# Shaping a minibinder against a Longimonas CARDB domain

The binder covers a patch of β-strands and adjoining loops on a CARDB domain-containing protein from Longimonas, where nonpolar side chains lie beside polar and acidic ones. The starting design is a helical minibinder of 84 residues. Nothing here has been assayed: every structure and every effect on binding is a model's prediction.

Target sequence: MLSLLLLGGIGVGCGSDASSRSEDIEVRNFRYVEQPNGEREFTADVHNTGSEDIPIAQIEVSLFDETGAQMGTQHIEVEDIPSNGSRSFTQALAHDGPVGQARVNSVMVP

Starting binder: QPRRLSREERRRLAALGLKLMGGDRERVREFIRALKDLGVVEEELDEEELREVEKMDVEELKGLRSEFFKQYRRFMEWLERRRQ

Here is the predicted structure of the unmutated complex.
């Protein structure tokens, strides 16, 4: 089944006047990994292309079941993202249900 | 539906917000004003309080990050509804 939702990505800045620094954040190498022992987690590199340090970014991740139906969201907060630098994270999935895939939906920088 | 925050909770949220907003005093004032207009807090920040919250140690306030982002999303919606 084709999903047009895959491209609703990071960096679309139209309509958001209050958080221009969110356009400086790139979420790279986002992965949802389910280990054989059942551990489920997200990993990514968060890069700040801007000239100012970012004290915090909140990444919203959309969660989908095996049929592609949305099950919910999870928020991941990444602190102290240096200007022209990156911060990696590993974050456990905070949902008990059968999440089949996940995608970054948006980034918020206060 | 959302419960009204106490004066101390308002001050803690403002202190955390100031750090997370990169020290932007005017944006923190506007954030708290939006929360007052939305019925979440009872008072705006005055200048004396702003100076006090600038000095607060926010490391102990990390547990409020989820609440901060919840209220910040309401602030963004409030900004969107206002005419420029």
């Amino acid at each position: 089944m084709l999903s047009l939702l895959l491209l609703g990505g990071i960096g679309v800045g139209c309509g958001s006047d209050a958080s221009s620094r969110s356009e400086d954040i790139e979420v790279r190498n986002f992965r949802y990994v389910e280990q054989p022992n059942g551990e489920r987690e997200f990993t990514a590199d968060v890069h700040n292309t801007g000239s100012e340090d970012i004290p915090i970014a909140q990444i919203e991740v959309s969660l989908f079941d095996e049929t592609g139906a949305q099950m919910g969201t999870q928020h991941i907060e990444v602190e102290d993202i240096p200007s022209n630098g990156s911060r990696s994270f590993t974050q456990a999935l905070a949902h008990d249900g059968p999440v089949g895939q996940a995608r970054v939906n948006s980034v918020m920088v206060p | 539906q959302p419960r009204r925050l106490s004066r101390e909770e308002r001050r803690r949220l403002a202190a955390l917000g100031l750090k997370l907003m990169g020290g932007d005093r005017e944006r923190v004032r506007e954030f708290i004003r939006a929360l007052k207009d939305l019925g979440v807090v009872e008072e705006e920040l005055d200048e004396e309080e702003l100076r006090e919250v600038e000095k607060m140690d926010v490391e102990e306030l990390k547990g409020l990050r989820s609440e901060f982002f919840k209220q910040y999303r309401r602030f963004m919606e409030w900004l969107e509804r206002r005419r420029q």

At the start, Leu20 and Met21 on the binder's first helix meet target Ile56 and Pro110, respectively, while the fourth helix presents Arg65, Phe68, Phe69, Tyr72 and Arg73. Each candidate is made from the baseline, the best design so far, and compared with it.

## 1. M21I+M76S

If M21I+M76S is the only difference from the baseline, does predicted binding stay the same? No, it decreases.

Binder Ile21 rests against target Pro110, as the methionine does. Position 76, on the fourth helix, has no lasting target contact as either methionine or serine. The contacts do not explain the loss, and neither swap can be blamed alone. Both are dropped.

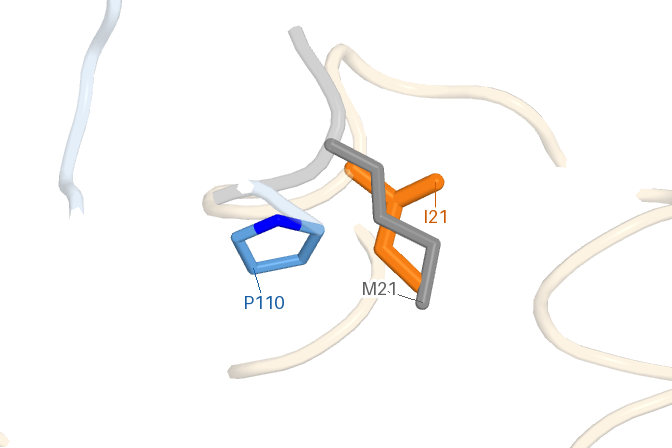
M21I beside target Pro110, with the old side chain in gray, the new one in orange and the target in blue. The close-ups each come from a single predicted structure, whose polar contacts are dashed; the text follows the consensus of the predictions, so the two can differ.

## 2. M76E

Is M76E predicted to improve binding, or is it a liability? Neither; it looks neutral.

The new glutamate grazes target Met108, whereas the methionine has no regular partner. Position 76 appears peripheral enough to accept a charge without profiting from it. The baseline stays.

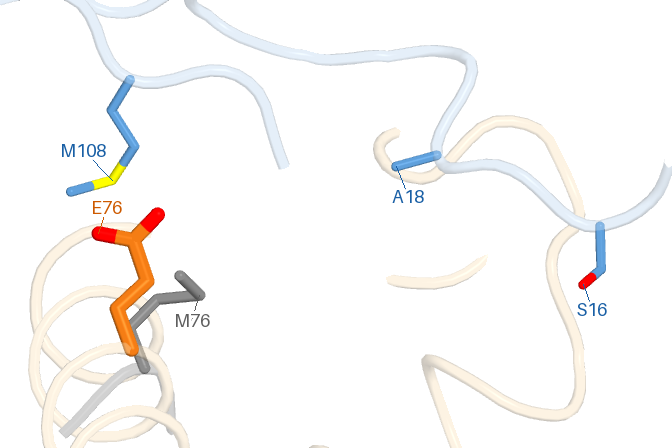
M76E with target Ser16, Ala18 and Met108.

## 3. E80T

Is E80T a gain-of-affinity swap? No, predicted affinity is essentially unchanged.

Farther along the binder's fourth helix, neither Glu80 nor Thr80 engages the target consistently, so removing the charge probably alters little at the interface. The swap is not kept.

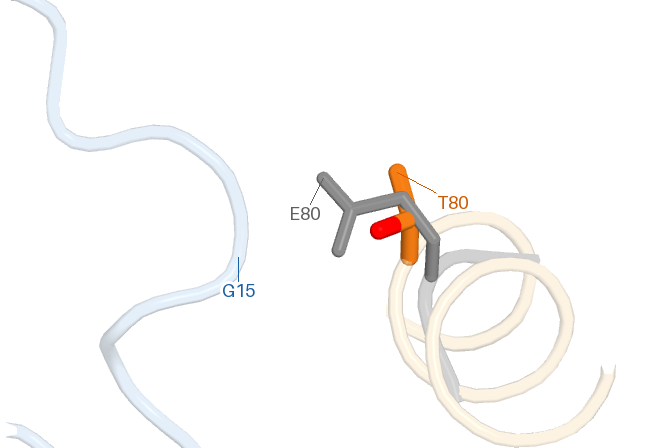
E80T with target Gly15.

## 4. F69K+M76W

What is the expected outcome of F69K+M76W? Binding is likely to be severely impaired relative to the baseline.

Binder Phe69 nestles among target Ile56, Gln58, Glu77, Met108 and Pro110, while Met76 makes no stable contact. After the swaps, the binder cannot be placed reliably on the target. Putting a charged lysine on that partly nonpolar patch is a plausible cause, although the bulky tryptophan may contribute. Neither is retained.

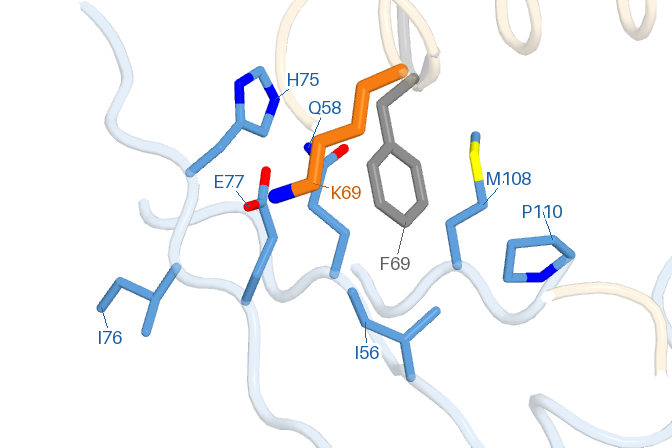
F69K laid onto the earlier pose, among target residues including Ile56, Gln58, Met108 and Pro110.

## 5. S66P

Does S66P leave predicted binding better or worse than the baseline's? Far worse.

Binder Ser66 has no persistent target contact, yet the proline candidate finds no convincing docked position. Proline lacks the backbone amide hydrogen that a helix uses for hydrogen bonding, so it may distort the fourth helix close to Arg65, Phe68 and Phe69. Serine stays.

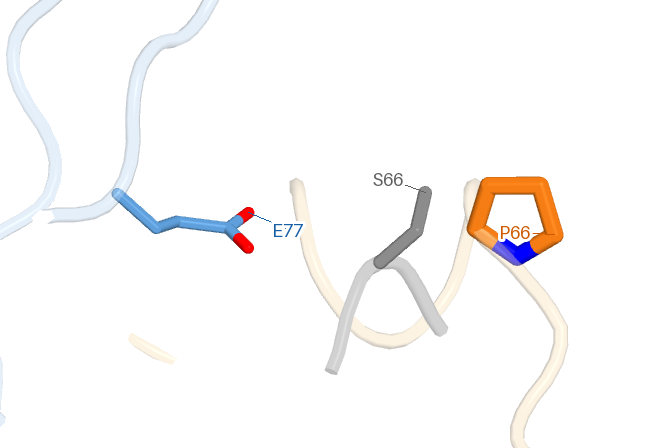
S66P superimposed on the earlier pose, with target Glu77.

## 6. R27F+F68Q

Is the R27F+F68Q candidate expected to bind less well than the baseline? Yes, much less well.

In the baseline, Arg27 on the second helix touches target Ala18, and binder Phe68 leans on target Pro110. With both replaced, the binding arrangement becomes uncertain. Polar glutamine may be a poor substitute for a ring against proline, but this candidate cannot separate the two swaps. Both are discarded.

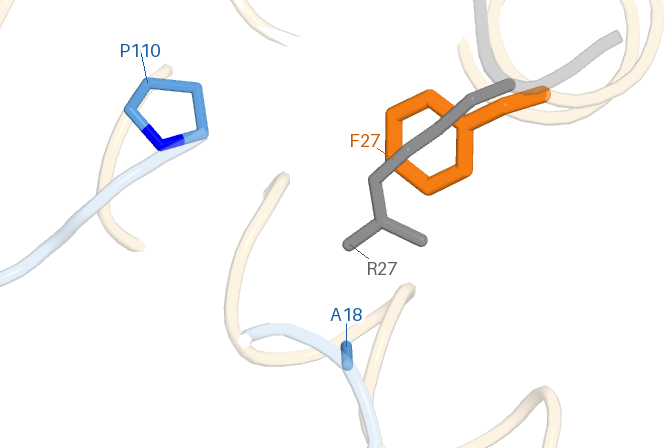
R27F overlaid on the earlier pose, with target Ala18 and Pro110.

## 7. L20Y+L64M

With L20Y+L64M as the only change, does modelled binding remain the same? No, it increases.

Binder Leu20 contacts target Ile56, while Tyr20 reaches both Ile56 and Pro110. Position 64, in a binder loop, makes no lasting target contact before or after. An aromatic ring spanning those nonpolar side chains is the likelier source of the gain, though it is not tested alone. Both swaps enter the baseline.

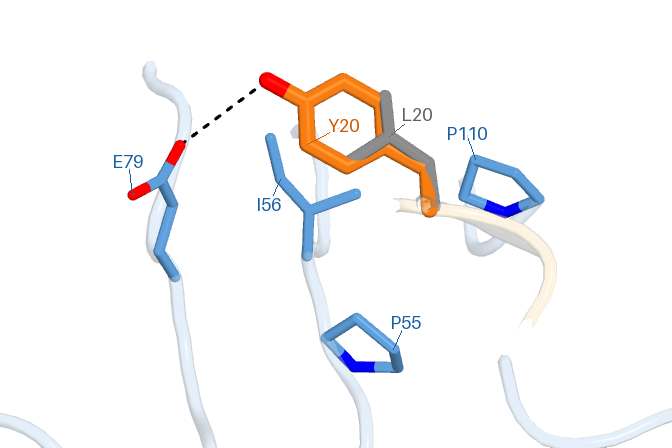
L20Y with target Pro55, Ile56, Glu79 and Pro110.

## 8. F69N+Y72M

Does F69N+Y72M improve computed binding, or is it a liability? It is a serious liability.

The binder settles into a different pose. Asn69 leaves the patch that Phe69 covers and hydrogen-bonds to target Asp80. Binder Met72 meets target Ile56 and Pro110, whereas Tyr72 lies against Met108 and Pro110. Losing both rings probably removes packing that holds the fourth helix in place. The pair is dropped.

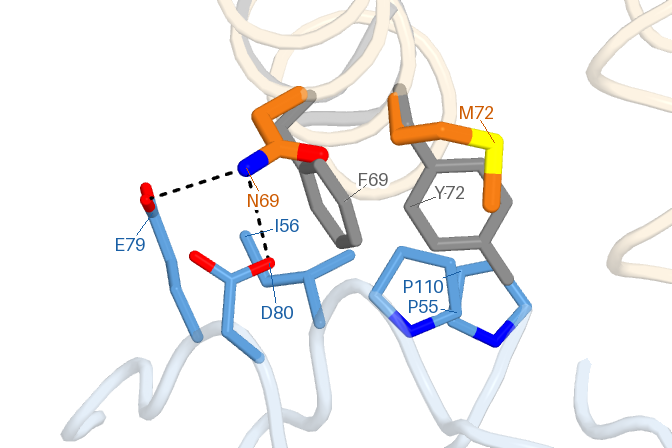
F69N+Y72M with the old binder laid onto the new pose, showing target Pro55, Ile56, Glu79, Asp80 and Pro110.

## 9. R83E

Does R83E bring a gain in predicted affinity? No, it is about unchanged.

Arg83, in the binder's tail, only brushes target Ala18, and glutamate loses even that. Reversing the charge seems to matter little at such a marginal contact. The baseline stands.

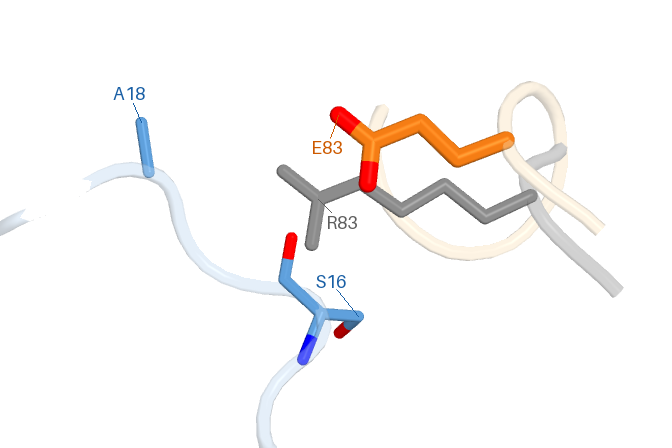
R83E with target Ser16 and Ala18.

## 10. F69M

How is F69M expected to fare against the baseline? Binding is likely comparable.

Binder Met69 keeps the ring's target partners: Ile56, Gln58, Glu77, Met108 and Pro110. Elsewhere, binder Tyr20 gains contact with target Pro55, binder Arg73 meets target His75, and binder Ser66 hydrogen-bonds to target Glu77. A flexible nonpolar chain can apparently cover this patch, but the added contacts bring no net benefit, and Phe69 stays.

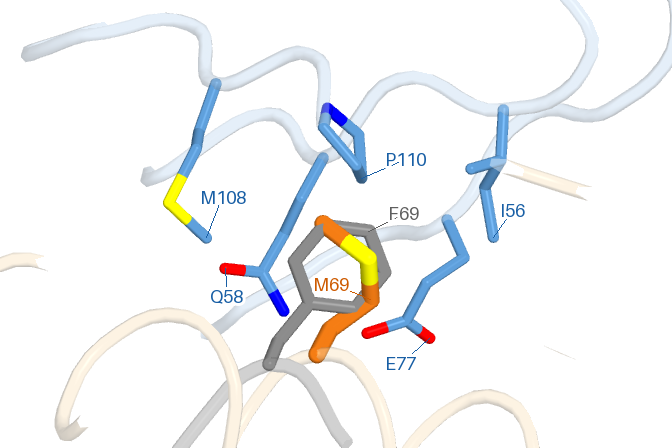
F69M among target Ile56, Gln58, Glu77, Met108 and Pro110.

## 11. G22R

Is binding predicted to be better or worse with G22R? Better.

Gly22, in the loop after the binder's first helix, has no regular target partner. Arginine reaches out to form a salt bridge with target Glu52 and lies along target Arg21 and Pro55. This brings it near the positive charge of Arg21, but the salt bridge and packing appear to outweigh any repulsion. G22R joins the baseline.

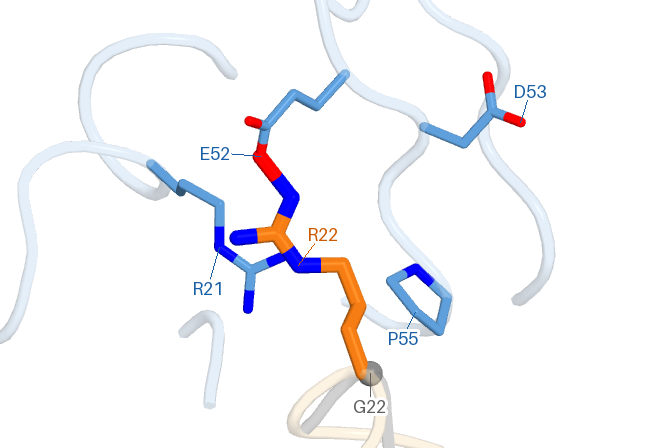
G22R with target Arg21, Glu52, Asp53 and Pro55.

## 12. R29K+S66P

Would R29K+S66P bind less well than the baseline? Yes, it is predicted to bind far less well.

Arg29, on the binder's second helix, makes no sustained target contact, and Ser66 only skims target Glu77. The candidate has no dependable placement. Since S66P alone is very damaging in candidate 5, the proline is a stronger suspect than the conservative lysine swap. Neither is carried forward.

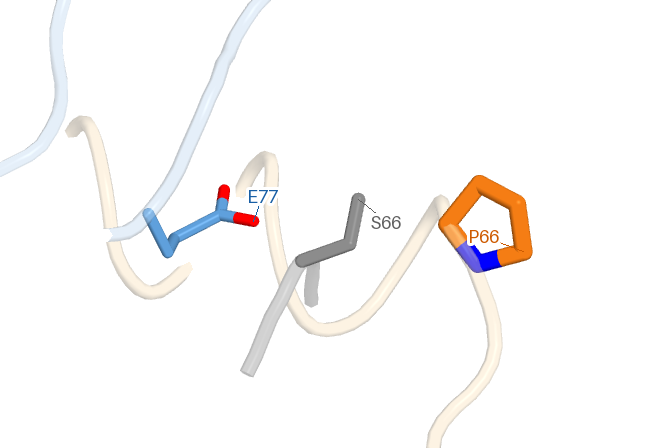
S66P from this pair laid onto the earlier pose, beside target Glu77.

## 13. R65I

If R65I is the sole difference, does predicted binding hold steady? Yes, it stays about the same.

Binder Arg65 lies against target Glu79 and forms a salt bridge with it. Isoleucine gives up that pairing and touches target Glu77 instead. Either the salt bridge contributes little or the new packing compensates for it. The baseline keeps arginine.

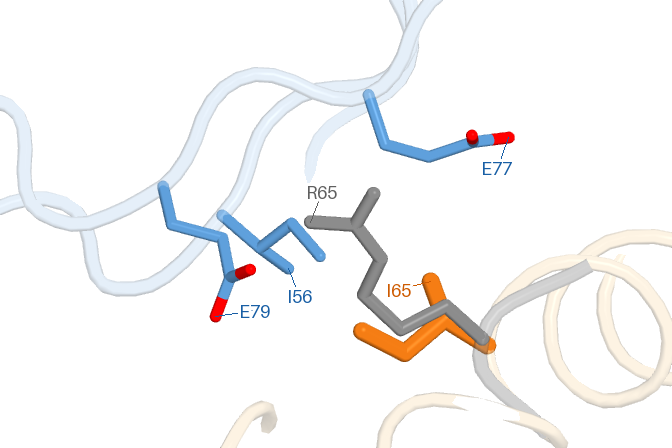
R65I with target Ile56, Glu77 and Glu79.

## 14. F69M

With Arg22 now in the binder, is F69M an improvement or a liability? Neither; the prediction is neutral.

Met69 retains target Ile56, Gln58, Met108 and Pro110 but loses Glu77, which now accepts a hydrogen bond from binder Ser66. Binder Tyr20 adds contact with target Pro55 and a hydrogen bond to target Glu79. Methionine again seems an adequate stand-in with no advantage, so it is not adopted.

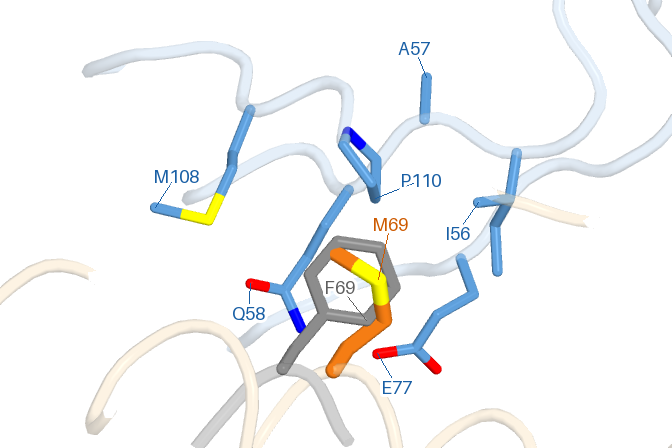
F69M with target Ile56, Ala57, Gln58, Glu77, Met108 and Pro110.

## 15. F68I

Is F68I a swap that gains affinity? No, it sharply reduces predicted affinity.

Binder Phe68 rests on target Pro110, a contact that isoleucine fails to maintain. A new hydrogen bond from binder Tyr20 to target Glu79 does not make up the difference. The shorter, branched side chain probably lacks the ring's reach and flat face, which also fits the loss in candidate 6. Phe68 remains.

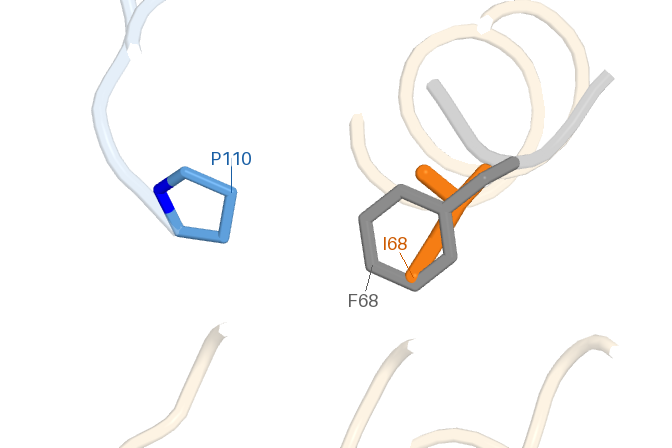
F68I beside target Pro110.

## 16. R73A

What binding outcome is expected from R73A? It is likely similar to the baseline.

Binder Arg73 hydrogen-bonds to target Gln58 and lies against target Met108. Alanine keeps only a light touch on Met108, which suggests that the arginine's interactions are dispensable here. The baseline is unchanged.

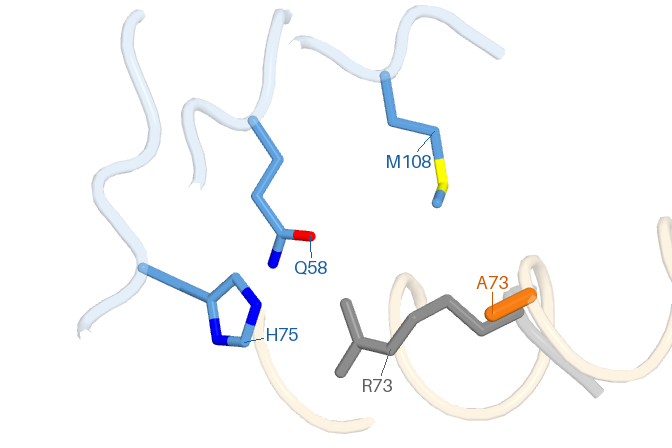
R73A with target Gln58, His75 and Met108.

## 17. Y20L+F69M

Does Y20L+F69M leave modelled binding better or worse? Much worse.

Binder Leu20 contacts target Pro55 and Ile56 but loses the tyrosine's reach to Pro110. Binder Met69 keeps most of the ring's partners but not target Met108, while binder Arg73 picks up target His75. Because F69M alone is neutral on this baseline, the loss points to Tyr20, though the reversion may hurt more when Phe69 is also gone. Both rings stay.

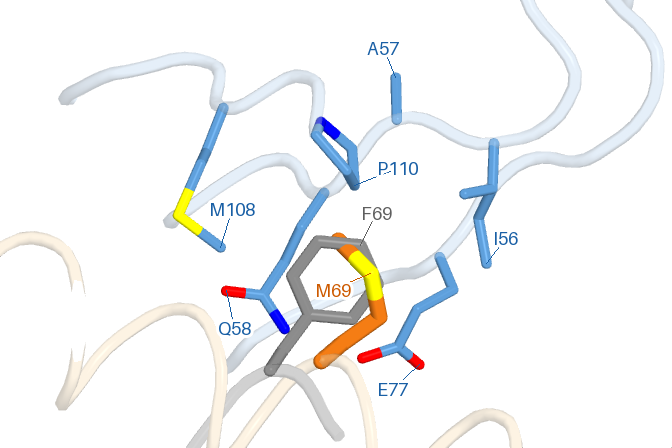
F69M from this pair, among target Ile56, Ala57, Gln58, Glu77, Met108 and Pro110.

## 18. R73N

Is the R73N candidate predicted to bind less well than the baseline? Yes, by a wide margin.

Binder Asn73 loses the hydrogen bond to target Gln58 and only grazes Met108. Alanine does the same without penalty, so the lost contacts do not explain the result. Asparagine's weak preference for helices, or an unsatisfied amide near the interface, might be responsible. Arg73 is retained.

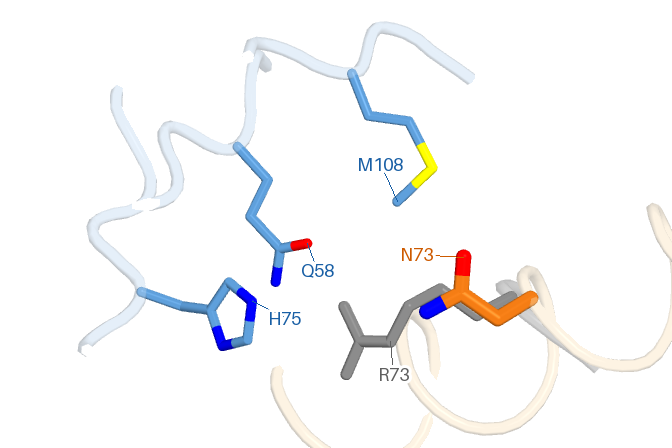
R73N with target Gln58, His75 and Met108.

## 19. D46S+S66P

If only D46S+S66P separates a candidate from the baseline, is computed binding the same? No, it falls steeply.

Asp46 sits in a binder loop without a stable target partner, and Ser66 makes glancing contact with target Glu77. As with every candidate carrying Pro66, no trustworthy bound arrangement emerges. Distortion of the fourth helix is again the likely cause, although D46S is not tested separately. Both swaps are dropped.

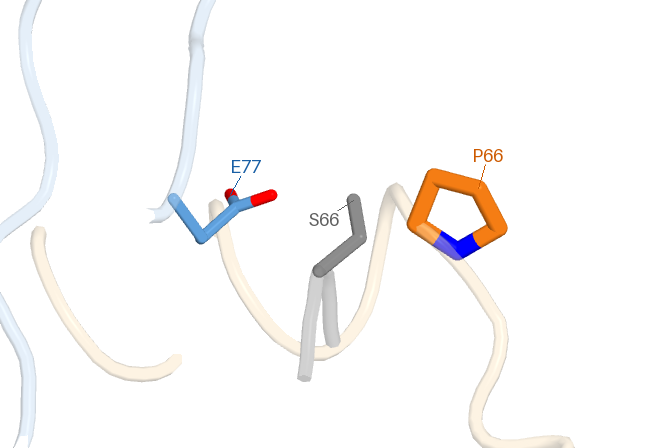
S66P from this pair overlaid on the earlier pose, with target Glu77.

## Which design comes out best?

Candidate 11, carrying L20Y+G22R+L64M relative to the start, is the best overall. It is predicted to bind far better than the starting design, and its interface is modelled with confidence.

Final binder: QPRRLSREERRRLAALGLKYMRGDRERVREFIRALKDLGVVEEELDEEELREVEKMDVEELKGMRSEFFKQYRRFMEWLERRRQ

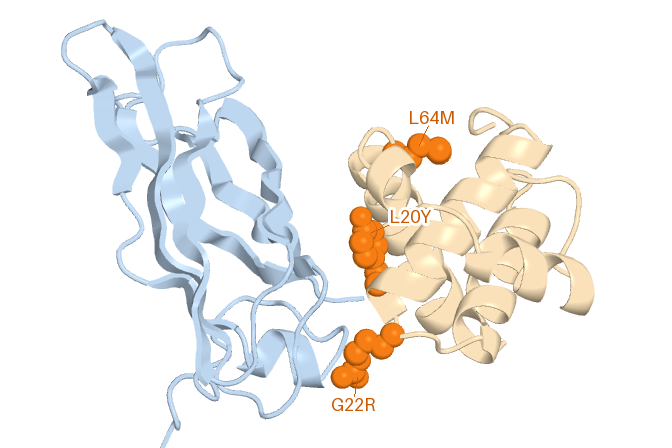
The final complex, with the target in pale blue, the binder in pale orange and the side chains changed from the start as orange spheres.

## What does this target want from a binder?

The predictions favor large nonpolar side chains over target Ile56, Met108 and Pro110, supplied by binder Tyr20, Met21, Phe68, Phe69 and Tyr72. Tyrosine appears to suit position 20 because it spans Ile56 and Pro110, and position 68 prefers phenylalanine to isoleucine. Position 69 accepts phenylalanine or, with Tyr20 present, methionine.

At the edge of that patch, the predictions favor arginine at binder position 22, where it pairs with target Glu52. Other polar contacts look less essential, since binder Arg65 can give way to isoleucine and Arg73 to alanine. The single swaps at binder positions 76, 80 and 83 make little difference.

They argue against proline at binder position 66, asparagine at 73 and loss of the ring at 68. Polar or charged side chains at 68 and 69 also look best avoided, although that evidence comes from paired swaps.